The target is a DUF4251 domain-containing protein from Rikenellaceae, and the sequence used here may be one domain of it. The site is a patch of β-strands and neighbouring loops, with both hydrophobic and polar side chains.

Target sequence: MKKLFLSILMVSLVATVAAQDYTKKEVRDEKRTERQQAMVQQLTNALKTHNFTFSASQMTPQFMGPQQALNQWNNYVSVYPGYLEVSLPYVSVAQNVTTVPKRIEINTVRFNFWEDMNSGSQWTLVFQTEWGDVKYVFHLNYDINNGMATLTLVPNMGNTVSYTGTIQAN

The binder is a 116-residue nanobody that starts as: EVQLVESGGGQVETGGSLRLSCQASGSTSDILLMAWFRQRPGKEREFVATIIFAINLPTYGSSVKGRFTISRDNAKSTVYLQMNSLKPEDTAVYYCYAFSVRGDSWGQGTQVTVSS

Co-folded model of the target and the binder:
Amino acid sequence: MKKLFLSILMVSLVATVAAQDYTKKEVRDEKRTERQQAMVQQLTNALKTHNFTFSASQMTPQFMGPQQALNQWNNYVSVYPGYLEVSLPYVSVAQNVTTVPKRIEINTVRFNFWEDMNSGSQWTLVFQTEWGDVKYVFHLNYDINNGMATLTLVPNMGNTVSYTGTIQAN
Amino acid sequence: EVQLVESGGGQVETGGSLRLSCQASGSTSDILLMAWFRQRPGKEREFVATIIFAINLPTYGSSVKGRFTISRDNAKSTVYLQMNSLKPEDTAVYYCYAFSVRGDSWGQGTQVTVSS
């Protein structure tokens, strides 16, 4: 009688703890999913209204250059309705590891979207501008599955450079 | 300088397929990307697809993604636009575009007509 009672109690306790743990995990998963959906909607609206900032955390030159970590506070592409601001490091050649990267600084009301806003897990935006005597084509991709954004910069006088980072609404 | 010649346009029924070609000539080593744009009747020219040569990265307009495919051959001077599942709203003049060192180039366009 005593041994059977202890065995029933232990089985009941283990089942209760497992059920409680499952319930806590289930609630946590639902809240995380709701936050993710709300964030995706906010970013979708920002991309559709052209009111967002891409903040670069890495730079990858087209050829043989190493990936470089970046300070996101100083390295960005901000898009507003009717205004474009770019502040990015630029390295066209990896031959000179002691050369300080040039910077691309653009502030303009003259830029054109080619417009490519996809539904689903991938978002693409293509736009161009001219600053100084250089034309630039920007390809911005956002992958909702991994939460990363990639910006590919194509200047007509220099090499293609890619940047990875995040997008946030302005 | 870069010159662009489109071909492959024509008339096709809804649901059909066409393949456009754009042959680049001249200073083709200066090309950084190529693209297709189209102008539908009474509308402004709009983006269709582009490919960045350096990293072979294609990008599509939302109205054509999943139906159209841009590609280039190994010679790196010709791009193609494979157009599948064509709809009447795809009826337009399709223009080839090249973004190259010191300038842009446009083709003369090729007509695509999709009948009901």

Numbering runs sequentially along each chain, not by an antibody scheme. All structures and binding effects described here are inferred by computation, and none has been observed experimentally. Each mutant is built on the working design, the best so far, and compared with it. Substitutions are always in the binder.

I52N+F99L ranks far worse than the starting design. I52 in CDR2 lies against target H139, T152 and V154, while F99 in CDR3 covers target K135, V137, V154 and N156. The mutant has no reliable pose, so its contacts cannot be read. Both substitutions plausibly reduce hydrophobic coverage of target V154, but either could be responsible.

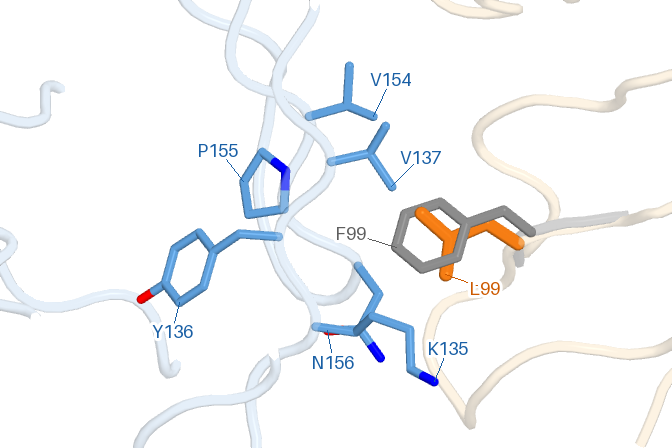
F99L near target K135, V137, V154 and N156, with the old side chain gray, the new one orange and target residues blue. These views use one predicted model apiece and draw its polar contacts as dashes; the text follows the consensus of the predictions, so the two can differ.

L33V+S100T scores far below the working design. L33 in CDR1 rests on target W114 and V137, whereas S100 in CDR3 only grazes target N156. No dependable complex emerges. Valine is shorter than leucine and may not reach that hydrophobic surface, although threonine's added branch could also matter.

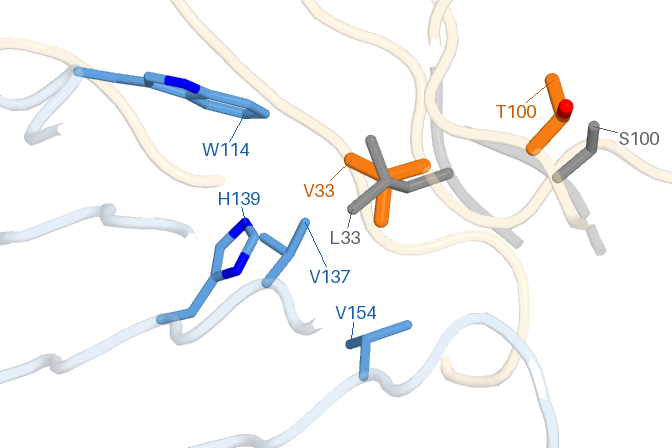
L33V+S100T with target W114, V137, H139 and V154.

L33T+T59S is expected to hurt badly, and the binder's placement becomes uncertain. Threonine makes position 33 shorter and more polar. T59 in CDR2 contacts target T124 and H139 and hydrogen-bonds to the histidine. Serine retains the hydroxyl but lacks the methyl group, so packing may suffer at both positions.

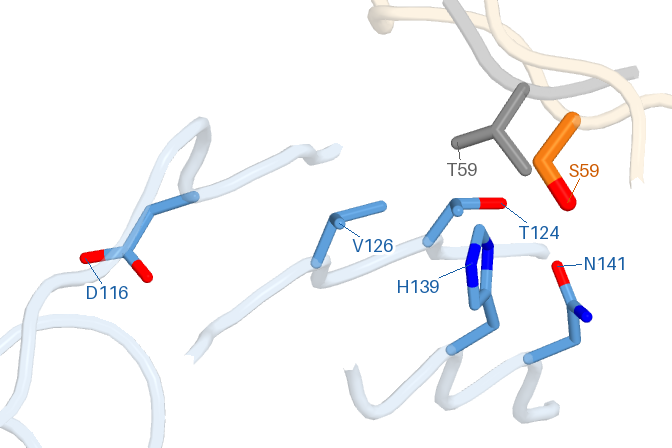
T59S beside target T124, V126 and H139.

T50Y+I52K also ranks far worse. T50 in CDR2 only brushes target W114, and there may be no room for a tyrosine ring. Lysine brings a charge to where I52 meets target V154, and burying an unpaired charge is costly. Without a trustworthy pose, both explanations remain conjecture.

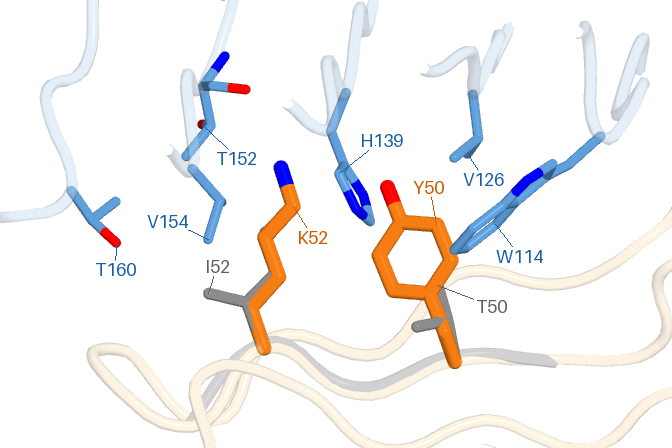
T50Y+I52K overlaid on the earlier design's pose, with target W114, H139, T152 and V154.

With I55L+Y97T, the design scores far below the working design and has no settled position. I55 in CDR2 touches target T152, and Y97 in CDR3 lies against target W114. Leucine only moves a branch, whereas threonine removes an aromatic ring, making Y97T the likelier cause on chemical grounds.

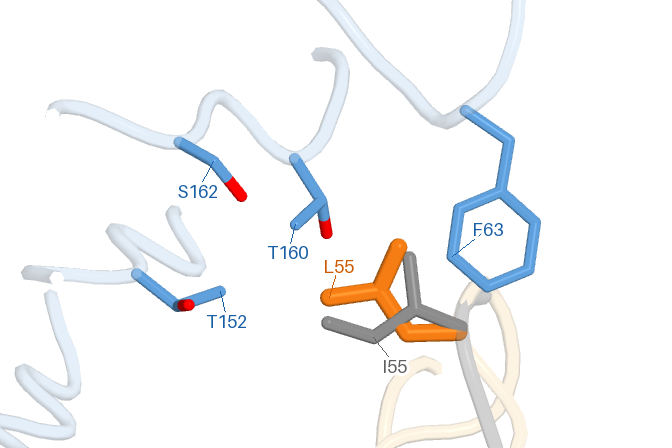
I55L near target F63, T152 and T160.

L32W+Y97F is expected to hurt greatly, again leaving no credible pose. L32 in CDR1 sits against target V154 and N156, where tryptophan may be too bulky. Phenylalanine keeps the ring that faces target W114 but drops the hydroxyl, and its effect cannot be separated out.

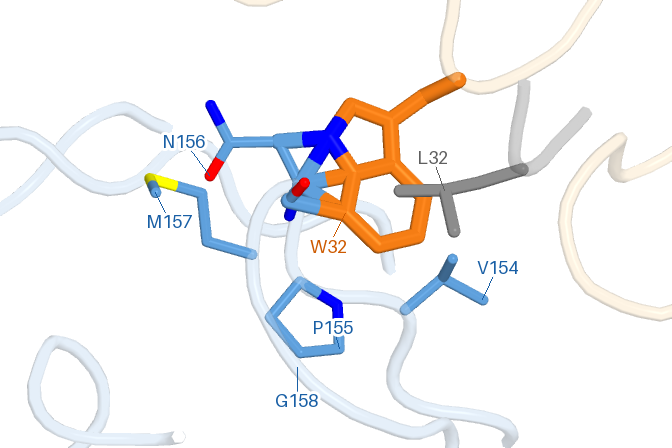
L32W beside target V154, N156 and G158.

F99R+S100D ranks far worse, with the binding geometry unresolved. Arginine would place a positive charge by target K135 and the nonpolar valines that F99 covers. Aspartate adds a negative charge near target N156. Either charge might be poorly accommodated.

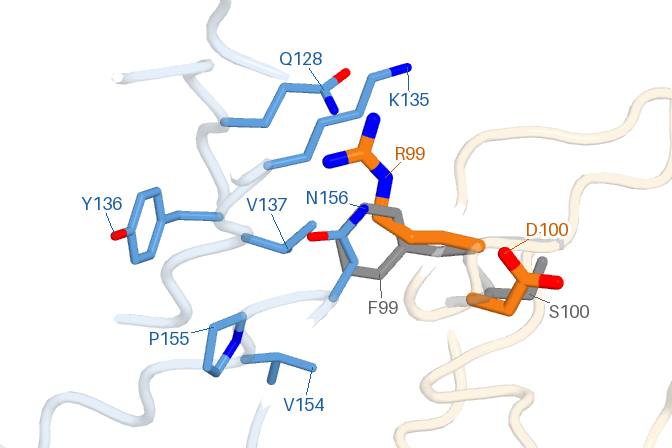
F99R+S100D overlaid on the earlier design's pose, with target K135, V137, V154 and N156.

A54Y+F99M scores far below the working design. A54 in CDR2 fits against target Q62 and T160, and tyrosine would need much more space. Methionine keeps position 99 hydrophobic but makes it flexible. Crowding at 54 is plausible, though no reliable pose is available to check it.

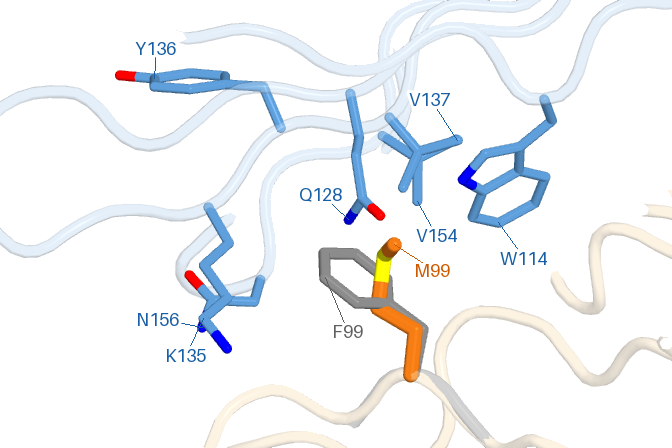
F99M overlaid on the earlier design's pose, near target K135, V137 and V154.

For F99Y+S100I, the expectation is that it hurts severely, and no convincing complex forms. Tyrosine adds a hydroxyl to the ring covering target V137 and V154, where it may lack a partner. Isoleucine replaces the small serine near target N156 with hydrophobic bulk.

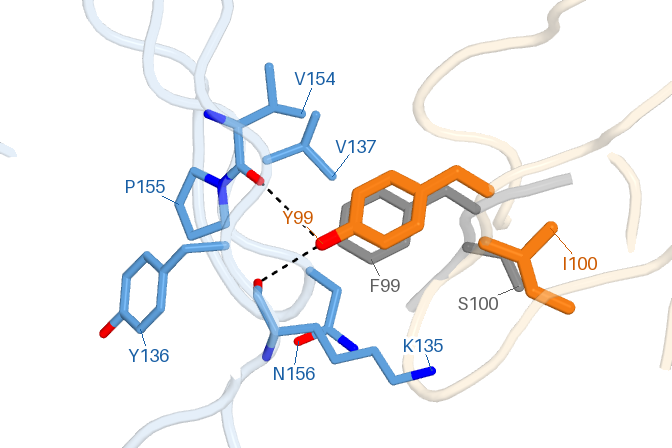
F99Y+S100I with target K135, V137, V154 and N156.

I55T+F99L ranks better and becomes the working design. The smaller, more polar T55 leaves target T152 for target Q62, which may suit its hydroxyl. L99 keeps target K135 and N156 but gives up both valines, and T59 loses its hydrogen bond to target H139. These contacts do not readily explain the gain, and neither substitution can take sole credit. Since F99L is acceptable here, I52N becomes the main suspect in the first mutant.

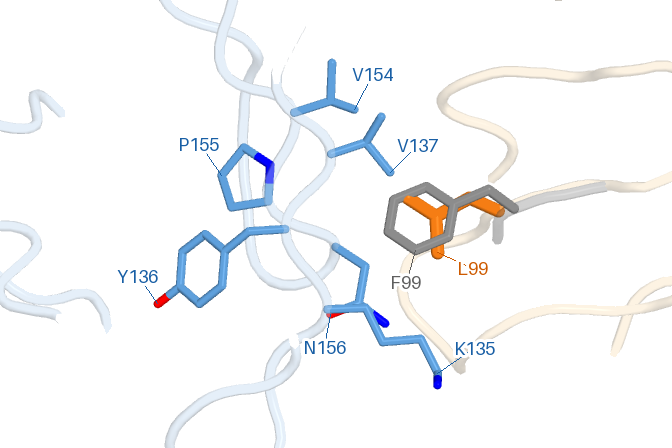
F99L near target K135, V137, V154 and N156.

L32K+V101T scores above the working design and replaces it, with I55T+F99L carried along. K32 lets go of target V154, stays against target N156 and hydrogen-bonds to the backbone of target G158. In CDR3, V101 only skimmed target N156, whereas T101 rests on target M157. The T59 hydrogen bond to target H139 also returns. A slender side chain with a polar tip seems to suit position 32, reaching the loop backbone where tryptophan may have crowded it, but the gain belongs to the pair.

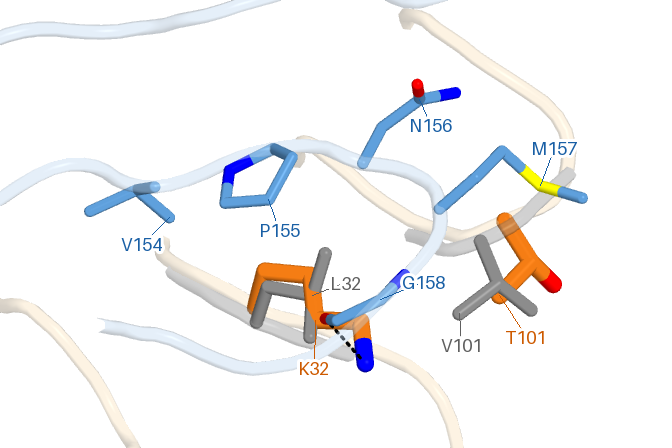
L32K+V101T along target N156, M157 and G158.

S100I+R102G ranks about level with the working design and is not kept. Position 100 now hydrogen-bonds to target N156 through its backbone, which isoleucine does just as serine does. R102 in CDR3 has no lasting contact, while G102 forms a backbone-to-backbone hydrogen bond with target N156, perhaps through added flexibility. Binder G103 also bonds to that asparagine and framework K65 meets target M117, but T101 loses target M157, so the changes may cancel.

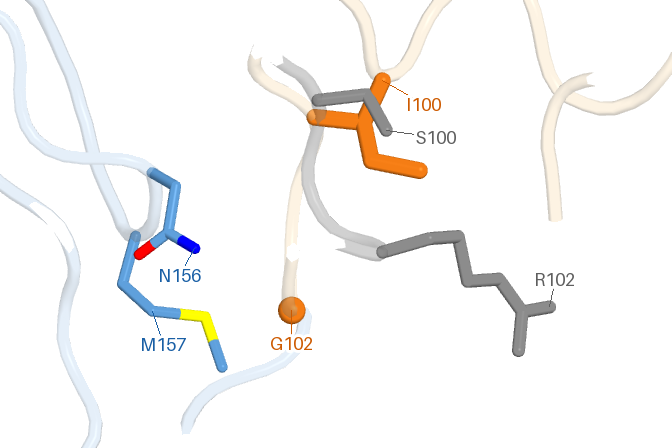
S100I+R102G near target N156 and M157.

N56G+R102G is expected neither to help nor to hurt, so the working design stands. Position 56 in CDR2 makes no persistent contact with either residue, and G102 only grazes target N156. Binder K65 gains target M117 and the T101 backbone bonds to target N156, while T59 slips off target T124. Both removed side chains appear dispensable.

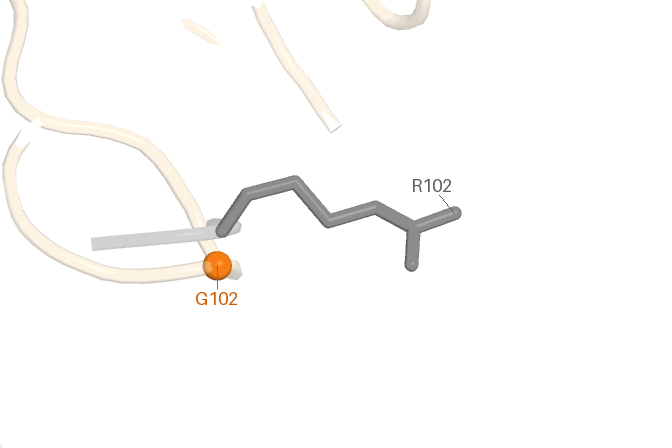
R102G, with no target residue near enough to be drawn.

L33A+Y97I scores far below the working design, and the pose is no longer dependable. L33 now spans target W114, V137 and V154, and Y97 also leans on target W114. Alanine and isoleucine are both hydrophobic, but smaller than what they replace, so the pair probably strips packing from the tryptophan.

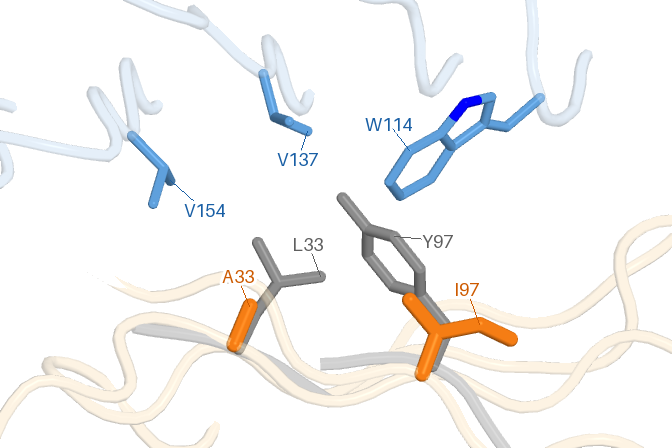
L33A+Y97I with target W114, V137 and V154.

N56G+S100I ranks about the same and is set aside. G56 stays clear of the target, I100 preserves the backbone hydrogen bond to target N156, and the T101 backbone adds a bond to the same residue. This tolerance of S100I casts suspicion on F99Y in their earlier pairing, although the surrounding sequence has since changed.

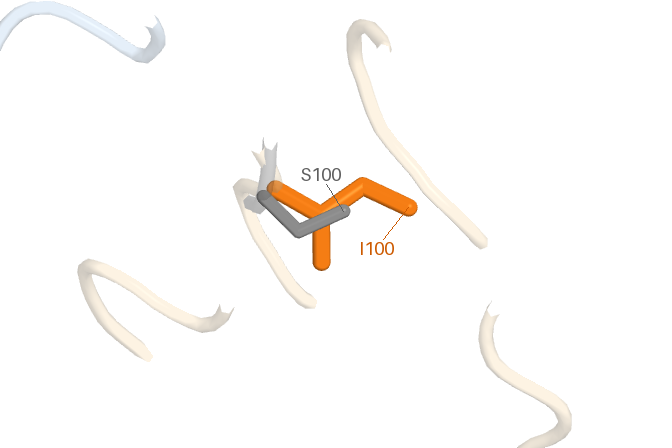
S100I, with no target residue within drawing range.

L33R+T101S is expected to hurt heavily, and the binder cannot be placed with confidence. Arginine would push a long, charged side chain among target W114, V137 and V154. Serine removes a methyl group from the residue touching target M157. Position 33 is the likelier cause, since every mutant that replaces its leucine ranks far worse, though each also carries another substitution.

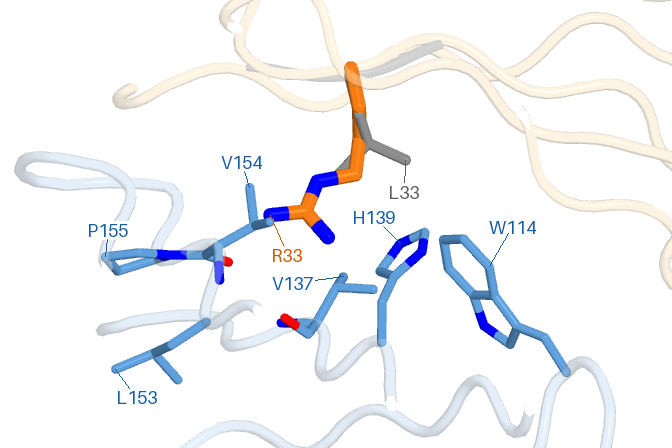
L33R overlaid on the earlier design's pose, among target W114, V137, H139 and V154.

The best design overall carries L32K+I55T+F99L+V101T. It ranks far better than the start, and its predicted interface is confident.

Final sequence: EVQLVESGGGQVETGGSLRLSCQASGSTSDIKLMAWFRQRPGKEREFVATIIFATNLPTYGSSVKGRFTISRDNAKSTVYLQMNSLKPEDTAVYYCYALSTRGDSWGQGTQVTVSS

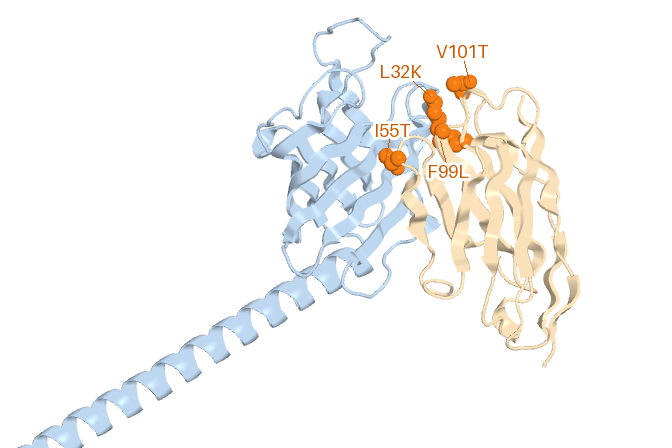
The whole final complex, with the target pale blue, the binder pale orange and side chains that differ from the start as orange spheres.

For this target, the predictions favor a closely fitted hydrophobic centre. Binder L33, Y97 and framework F37 and F47 gather around target W114, while L33 and I52 cover target V154 and its neighbours. Keep leucine at 33, isoleucine at 52 and tyrosine at 97. Keep T59 for its hydrogen bond to target H139, and the acidic D104 in CDR3 for its salt bridge with target K135.

Around that centre, they favor lysine at 32 reaching the backbone of target G158 together with threonine at 101 against target M157, and threonine at 55 together with leucine at 99. Position 100 holds target N156 through its backbone and accepts serine or isoleucine, while 56 and 102 tolerate glycine without benefit.

The predictions argue against shortening 33, putting polar or charged groups at 33 or 52, placing large rings at 32, 50 or 54, and introducing arginine or tyrosine at 99. Because every substitution comes paired with another, these warnings are firmest where a pattern recurs, as at position 33.